# Designing a minibinder against an S24/S26 peptidase domain

The target is a peptidase S24/S26 domain-containing protein from Rhodomicrobium vannielii.

Target sequence: MKALSSPTIRHIPLLALDNMDELKRIAEGSEPVSSLAMPVFGEEGLPGRCVFIDIRDKSMSHPYERVSFEPGDKALIDLDAKPSPSDFVLALVPEEQTALFRLYREVGRAEDGSIIIDLVPLNPNFRTIRISSISPGQIIGVCRSIHRVFDLSTPTQRPRLG

Starting binder sequence: MSQLFLRNILFRVLVRGLEVRVTVRVARDDDDDDDITILIDITVRDDGSPRSLRALVDVDDDDEISIRDIGDGRRVTIVVYADNVYITFDL

Computed backbone of the complex, before any changes:
């Protein structure tokens, strides 16, 4: 397959982090479904099962030292990927009311050999959440890209600063 | 001379110790409404050592892909489509 002079356009479902019913279906292996979607241009590197997540909170924002993910960013999630250390991941944790988008850290192994994982927010005002054999949770995907959209028809658009 | 529509779009991403700032300036020539010029300034800061990359992209229609290597193989893709600018930063 060759890309010609114009990119192909794929429309990928867009979900909010609080859409727990759909995110649980997706964690069980279903294809994502949403009334909202975003275009992706080109065929190269697009995961087979993927979804956009609308980042709306500041858990991955660091206003004073580093800026990583700002409210309004869209994250493309590869739903069949296994996480590696320092990936950004989408996770479901039973006691949480929304899905979590976090930095993936492997922090050690329990006595039974299972891996202990920290879901680390880049914003220090949010708490780290641990996944282990005694505090269950599920990584449902790995972030591959950050997407931002600007409307050209708006004459006074402000720069985005974290 | 034609009517130009200029816009500065700032996109900042901090990934694994790199700070990437993308400034996009978009101009549209009202004598040729398919003639869109995008000036892309990319600044990469690695531990306080800034590098600057500049690209001028001349777009004749509403389908444009601009790919820039911003270090260690990462790419920034910019597409103008349906009166929107789509910026993608691969992780």
């Amino acid at each position: 397959m060759k890309a010609l002079s114009s990119p192909t356009i794929r429309h990928i479902p867009l979900l909010a982090l609080d859409n727990m019913d759909e995110l649980k279906r997706i964690a069980e292996g279903s294809e994502p479904v949403s009334s909202l979607a975003m275009p992706v241009f080109g065929e190269e590197g697009l995961p087979g099962r993927c979804v956009f997540i609308d980042i709306r909170d500041k858990s991955m924002s660091h206003p004073y030292e580093r800026v990583s993910f700002e409210p309004g960013d869209k994250a493309l999630i590869d739903l069949d990927a296994k996480p590696s250390p320092s990936d950004f991941v989408l996770a479901l944790v039973p006691e949480e009311q929304t899905a979590l988008f976090r930095l993936y850290r492997e922090v050690g192994r329990a006595e039974d050999g299972s891996i202990i994982i920290d879901l680390v927010p880049l914003n220090p005002n949010f708490r780290t959440i641990r996944i282990s054999s005694i505090s269950p949770g599920q990584i449902i995907g790995v972030c591959r890209s950050i997407h931002r959209v600007f409307d050209l028809s708006t004459p006074t658009q402000r720069p985005r600063l974290g | 001379m034609s009517q130009l529509f200029l816009r500065n779009i700032l996109f900042r991403v901090l990934v694994r110790g790199l700070e990437v700032r993308v400034t996009v300036r978009v101009a549209r020539d009202d004598d040729d409404d398919d003639d869109i010029t995008i000036l892309i300034d990319i600044t990469v800061r690695d531990d306080g050592s800034p590098r600057s990359l500049r690209a001028l992209v001349d777009v004749d229609d509403d389908d444009e892909i601009s790919i820039r290597d911003i270090g260690d193989g990462r790419r920034v893709t910019i597409v103008v489509y349906a009166d929107n600018v789509y910026i993608t930063f691969d992780l």

All structures and binding effects described here come from prediction, not from measurement.

## 1. Positions 66, 88 and 89

Problem: The binder receives isoleucine in place of Ser66, serine in place of Thr88 and valine in place of Phe89. Ser66 has no lasting target contact, Thr88 packs against and hydrogen-bonds to target His147, and Phe89 pairs its backbone with target Ile146. How does this mutant compare with the start?

Solution: It ranks better and becomes the parent. Ser88 keeps the packing without the hydrogen bond, Val89 keeps the backbone bond, and Ile66 stays off the target. These contacts do not explain the gain.

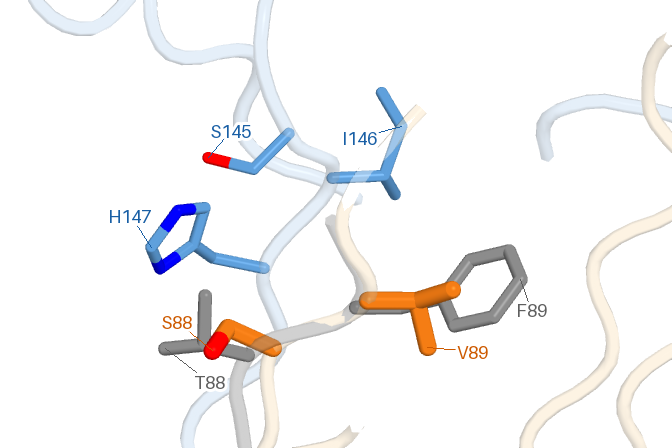
Ser88 and Val89 near target Ser145, Ile146 and His147, with old side chains gray, new ones orange and target residues blue. Dashes in these pictures mark polar contacts in a single prediction; the text counts only contacts that most of the models share.

## 2. Positions 86 and 88

Problem: Tyr86 lies against target Pro39, Phe41 and Val149, and Ser88 against target His147. What happens with tryptophan in place of Tyr86 and tyrosine in place of Ser88?

Solution: Predicted affinity is lower, so the parent stays. The larger rings keep those contacts and add target Met38 and Val40, respectively, while binder Leu14 loses target Val67. Extra bulk may seat this strand less well.

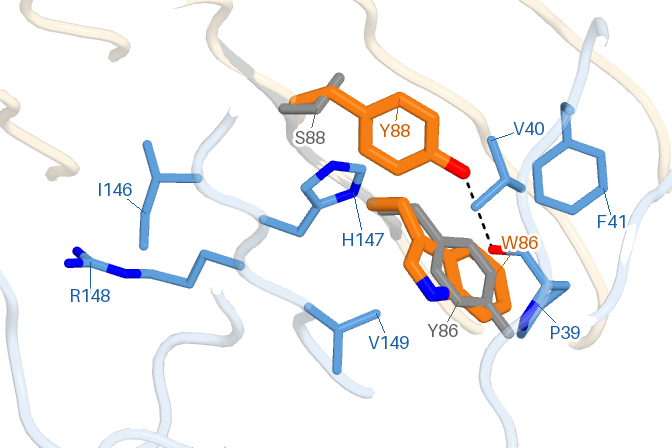
Trp86 and Tyr88 with target residues including Pro39, Val40, Phe41 and His147.

## 3. Positions 83 and 85

Problem: Asp83 bonds through its backbone to target Leu152 and touches Ser153. Val85 does likewise to target Phe150 and touches Leu152. What follows from arginine in place of Asp83 and alanine in place of Val85?

Solution: The mutant ranks about level, and the parent is kept. The target Ser153 contact goes, but Ala85 still reaches Leu152. Both backbone bonds survive, which probably explains the tolerance.

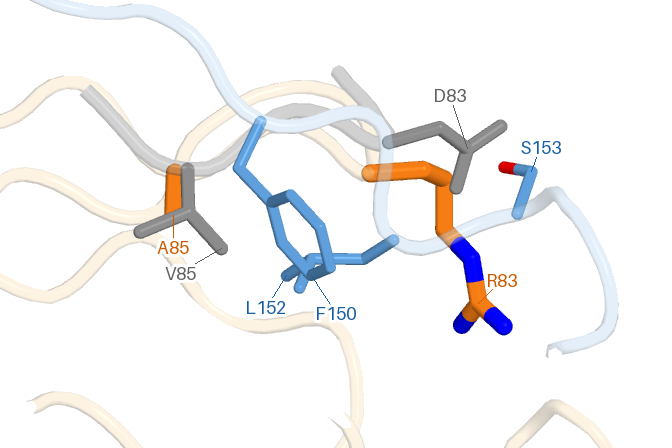
Arg83 and Ala85 beside target Phe150, Leu152 and Ser153.

## 4. Positions 11, 61 and 81

Problem: Consider tyrosine in place of Phe11, glutamate in place of Asp61 and isoleucine in place of Tyr81. Phe11 rests on target Ile146 and Arg148, Tyr81 rests on target Ile9 and Phe41, and Asp61 has no regular partner. Does the prediction move?

Solution: Computed binding holds steady, and the parent remains. Tyr11 only grazes target Asp73 and Ile146, Ile81 retains just Phe41, and Glu61 stays free. The lost packing appears dispensable in this combination.

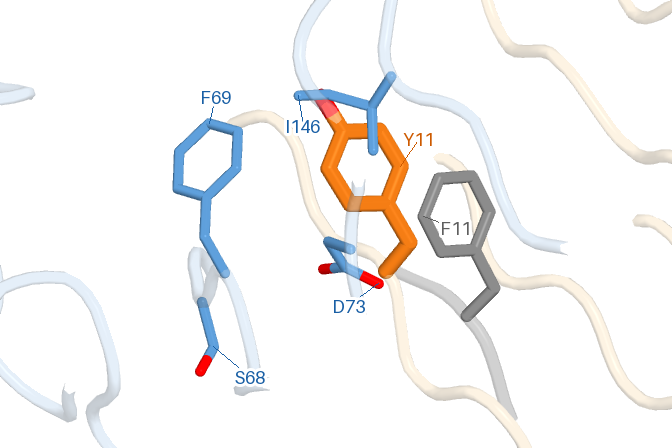
Tyr11 near target Ser68, Phe69, Asp73 and Ile146, with the old binder overlaid on the new pose.

## 5. Position 65

Problem: Ile65 touches target Pro7. What does phenylalanine in place of Ile65 do?

Solution: Predicted affinity is essentially unchanged, so the mutation is dropped. Phe65 reaches target Phe41 as well as Pro7. Either large hydrophobic side chain seems adequate here.

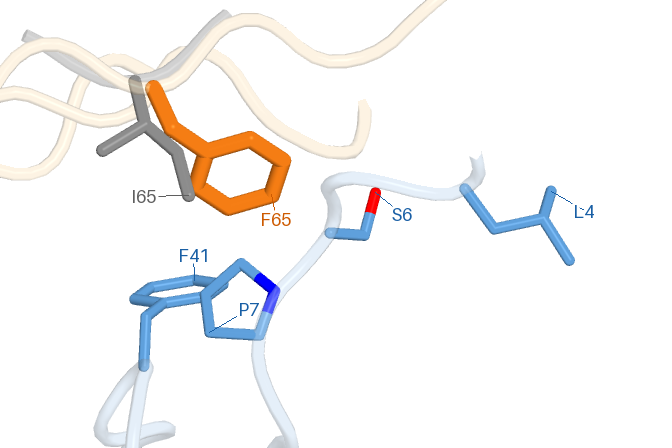
Phe65 with target Leu4, Ser6, Pro7 and Phe41.

## 6. Positions 7, 61 and 79

Problem: This mutant has glutamine in place of Arg7, glutamine in place of Asp61 and tyrosine in place of Val79. Arg7 hydrogen-bonds to the backbone of target Asp151, Val79 meets target Phe41, and Asp61 is off the interface. Where does it rank?

Solution: It is about even with the parent, which stays. Gln7 merely brushes target Asp151 and its neighbors, Tyr79 keeps Phe41, and Gln61 finds no partner. The arginine's hydrogen bond is apparently not essential.

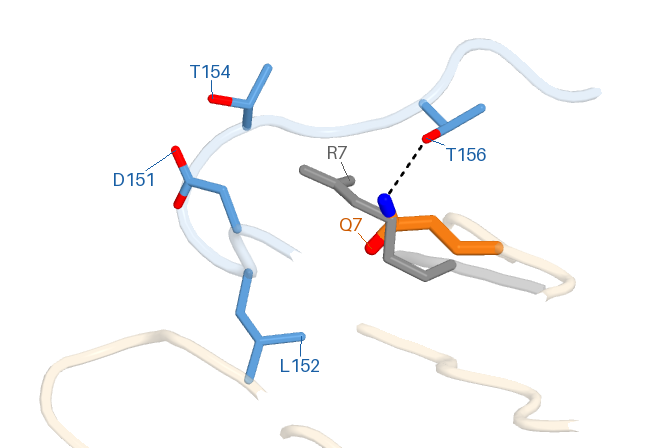
Gln7 near target Asp151, Leu152, Thr154 and Thr156.

## 7. Positions 19, 28 and 89

Problem: Glu19 forms a salt bridge with target Arg66, Arg28 hydrogen-bonds to the backbone of target Leu152, and Val89 pairs with target Ile146. What of phenylalanine in place of Glu19, leucine in place of Arg28 and threonine in place of Val89?

Solution: The mutant comes out behind in the prediction and is discarded. Thr89 keeps the pairing, but Phe19 and Leu28 disengage, the binder shifts, and its Arg16 loses a salt bridge with target Asp87. Losing these polar links together is a plausible cause.

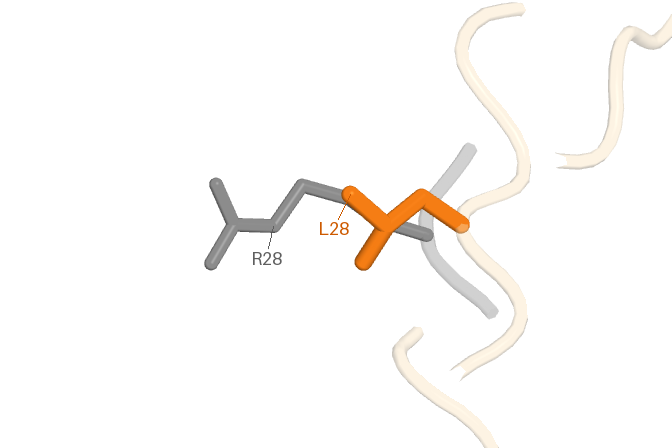
Leu28, with the old binder overlaid on the new pose and no target residue near enough to draw.

## 8. Positions 5, 16 and 89

Problem: Take glutamine in place of Phe5, asparagine in place of Arg16 and methionine in place of Val89. The old residues respectively touch target Pro159, form a salt bridge with Asp87 and pair with the backbone of Ile146. What is the net effect?

Solution: The ranking hardly moves, and the parent stands. Gln5 and Asn16 let go of the target, while Met89 keeps the backbone bond. Those two loop contacts probably contribute little.

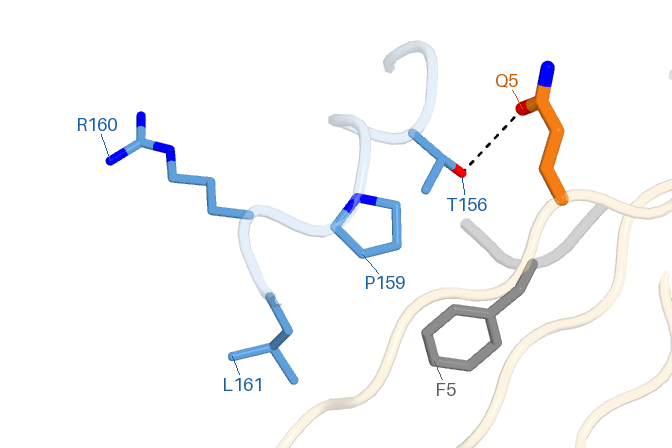
Gln5 with target Thr156, Pro159, Arg160 and Leu161.

## 9. Position 15

Problem: Val15 makes no consistent target contact. Does isoleucine in place of Val15 matter?

Solution: Computed binding is much the same, so valine stays. Ile15 reaches target Phe69 and the pose shifts. Binder Arg16 gains a hydrogen bond to target Ser86 as binder Arg28 loses its bond to Leu152, so gains and losses may cancel.

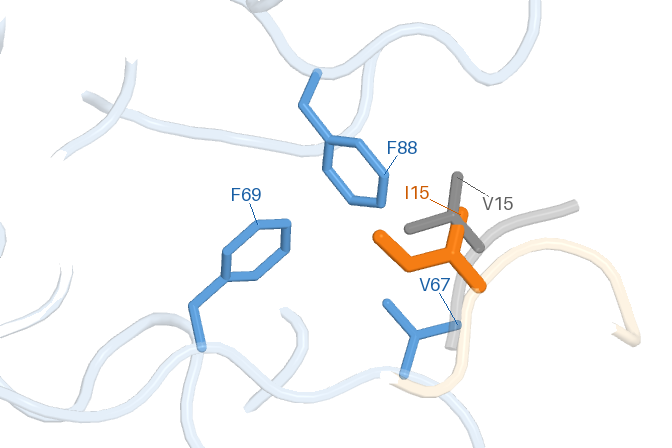
Ile15 with target Val67, Phe69 and Phe88.

## 10. Positions 7, 85 and 87

Problem: Arg7, Val85 and Ile87 hydrogen-bond to the backbones of target Asp151, Phe150 and Arg148, respectively. Val85 also touches target Leu152, and Ile87 touches Phe150. What results from tyrosine in place of Arg7, glutamine in place of Val85 and alanine in place of Ile87?

Solution: This is a far poorer predicted binder, and it is rejected. No reliable pose emerges, so its contacts cannot be read. Removing two strand-favoring hydrophobic side chains together may undermine the pairing, though no single mutation can be blamed.

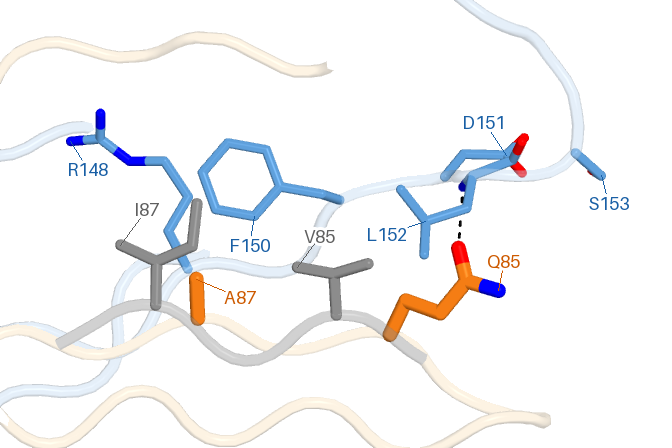
Gln85 and Ala87 with target Arg148 and Phe150 through Ser153.

## 11. Positions 55 and 63

Problem: Ala55 is off the interface, and Asp63 just brushes target Leu4. How does the binder fare with tyrosine in place of Ala55 and methionine in place of Asp63?

Solution: Predicted affinity is higher, making this the new parent. Met63 settles against target Pro7, Ile9 and Phe41, a nonpolar patch that should suit it more than a carboxylate. Binder Ile38 and Val59 also meet target Leu152, and binder Val85 packs against Phe150. Tyr55 stays off the target but could help indirectly.

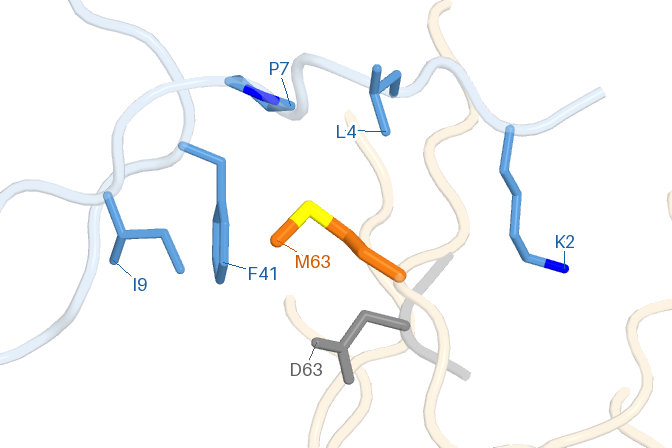
Met63 with target residues including Pro7, Ile9 and Phe41.

## 12. Positions 60, 63 and 90

Problem: Met63 covers that patch, Asp90 grazes target Arg144 and Ser145, and Asp60 has no stable partner. What happens with isoleucine in place of Asp60, valine in place of Met63 and serine in place of Asp90?

Solution: Computed binding goes down, and the parent is retained. Val63 scarcely reaches target Pro7, suggesting that hydrophobicity needs length here. Ser90 grazes the same residues and Ile60 touches none, but neighboring Val59 loses target Leu152, which may also count.

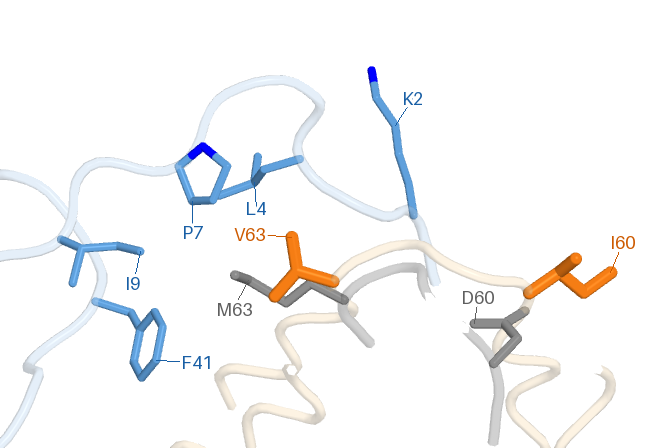
Val63 and Ile60 with target residues including Pro7, Ile9 and Phe41.

## 13. Position 7

Problem: Arg7 now hydrogen-bonds to target Thr154 and the backbone of Asp151. What changes with lysine in place of Arg7?

Solution: The prediction is about even, so arginine stays. Lys7 keeps the bond to target Asp151 and trades the Thr154 bond for packing against Thr156. Another long, positive hydrogen-bond donor seems to serve equally.

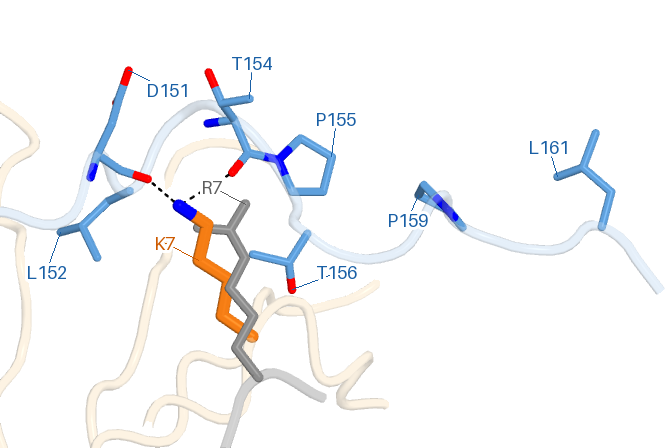
Lys7 with target residues including Asp151, Thr154 and Thr156.

## 14. Positions 10, 60 and 88

Problem: Consider lysine in place of Leu10, leucine in place of Asp60 and valine in place of Ser88. Only Ser88 regularly touches the target, at His147. How does this mutant rank?

Solution: It ranks worse and is set aside. Val88 still meets target His147, and Lys10 and Leu60 remain uninvolved. However, binder Ile38 and Val59 lose target Leu152, and binder Val85 loses its packing against Phe150. Both hydrophobic replacements of Asp60 accompany the Val59 loss, hinting that the aspartate helps shape this loop.

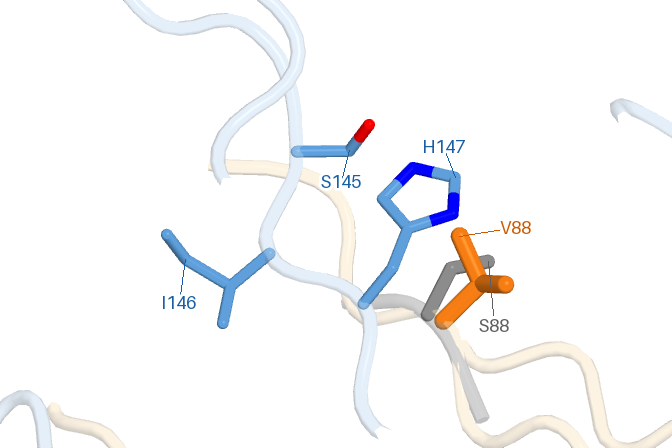
Val88 beside target Ser145, Ile146 and His147.

## 15. Positions 11 and 79

Problem: Phe11 lies on target Ile146 and Arg148, and Val79 on target Phe41. What about serine in place of Phe11 and tyrosine in place of Val79?

Solution: The parent stays, since this mutant is a poorer predicted binder. Ser11 hydrogen-bonds to target Arg148, and Tyr79 adds a bond to the backbone of Pro39, but the pose shifts and binder Arg7 releases target Asp151. Tyr79 and Tyr11 each appear in earlier neutral mutants, so losing the ring at 11 is the likelier cause.

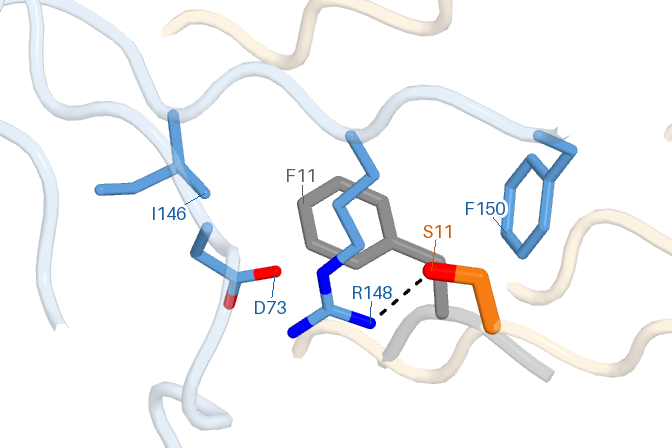
Ser11 with target Asp73, Ile146, Arg148 and Phe150.

## 16. Position 9

Problem: Binder Ile9 packs against target Phe150. What does phenylalanine in place of Ile9 bring?

Solution: Computed binding goes up, and the mutant becomes the parent. Phe9 has the same partner, while binder Leu14 and Val26 lose target Val67 and Leu152, respectively. This lone mutation earns the credit, probably because a broad ring fits target Phe150 more closely than a branched chain.

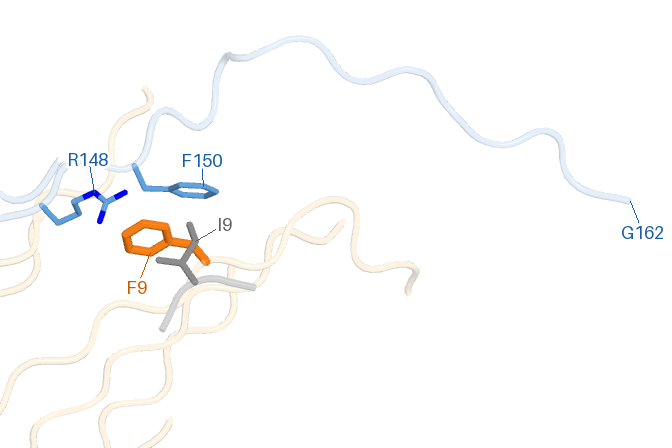
Phe9 with target Arg148, Phe150 and Gly162.

## 17. Positions 39 and 85

Problem: Leu39 has no persistent target contact, while Val85 pairs with target Phe150 and touches Leu152. What follows from arginine in place of Leu39 and alanine in place of Val85?

Solution: The mutant comes out far behind in the prediction and is dropped. Ala85 keeps both contacts and Arg39 makes none, though binder Val59 loses target Leu152. Since Ala85 is tolerated in mutant 3, on an earlier parent, suspicion falls on Arg39, whose charge may disturb the binder's own packing.

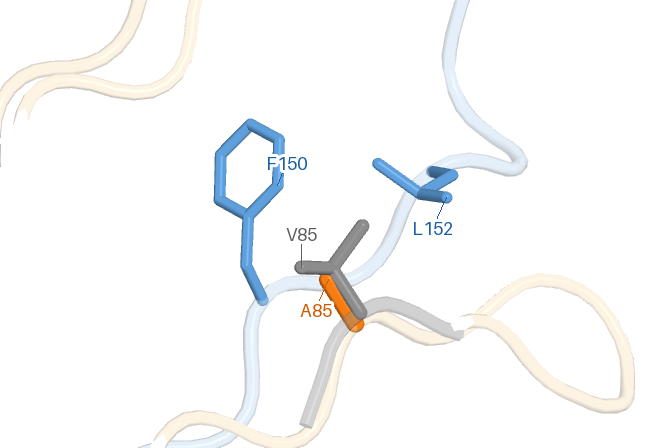
Ala85 beside target Phe150 and Leu152.

## 18. Positions 7, 65 and 87

Problem: Arg7 engages target Asp151 and Thr156, Ile65 touches target Pro7, and Ile87 pairs with target Arg148. What happens with lysine in place of Arg7, valine in place of Ile65 and valine in place of Ile87?

Solution: Predicted affinity is lower, leaving the parent in place. Lys7 adds target Thr154 and Pro155, and Val87 keeps its pairing and touches Phe150. But Val65 leaves target Pro7 and only skims Ala3, while binder Val26 and Arg28 replace Ile38 and Val59 at target Leu152. Lys7 alone is neutral in mutant 13, so the shorter valines are the likelier cause.

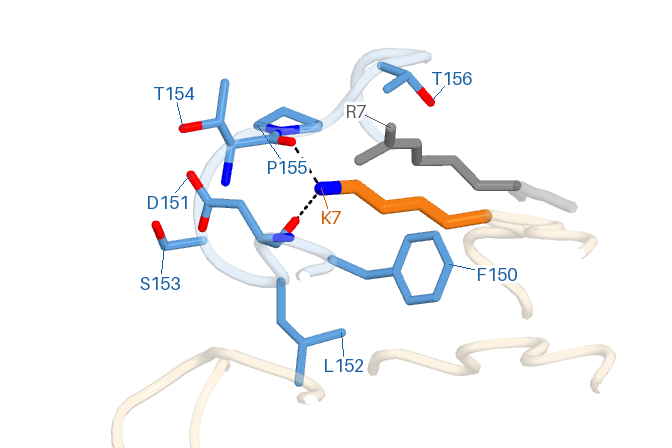
Lys7 with target Phe150 through Thr156.

## What the predictions favor

Mutant 16 is the best design, ranking far better than the start with a confidently predicted interface. It carries Phe9, Tyr55, Met63, Ile66, Ser88 and Val89.

Final binder sequence: MSQLFLRNFLFRVLVRGLEVRVTVRVARDDDDDDDITILIDITVRDDGSPRSLRYLVDVDDDMEIIIRDIGDGRRVTIVVYADNVYISVDL

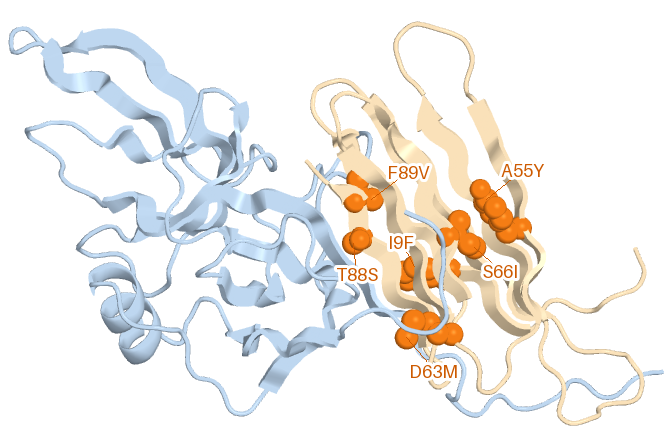
The final complex, with the target pale blue, the binder pale orange and side chains that differ from the start as orange spheres.

The modelled interface rests on backbone pairing: binder Asp83, Val85, Ile87, Val89 and Leu91 hydrogen-bond to target Leu152, Phe150, Arg148, Ile146 and Arg144, respectively. Along this stretch, the predictions favor isoleucine at 87 and a small serine at 88, while position 89 accepts valine or methionine.

Hydrophobic side chains flank the pairing. The best-supported choice is phenylalanine at binder position 9, against target Phe150. Also favored are a ring at 11, near target Ile146, and a long nonpolar chain at 63 and a large one at 65, near target Pro7 and Phe41. Binder Val79, Tyr81 and Tyr86 further cover target Phe41, and binder Ile38, Val59 and Val85 gather around target Leu152. Position 7 accepts arginine, lysine or glutamine.

The predictions disfavor enlarging binder positions 86 and 88 together, shortening 11, 63, 65 or 87, stripping the charges from 19 and 28 together, and placing a charge at 39 or a hydrophobic residue at 60. These cautions come from combined mutations, so each individual cause remains an inference.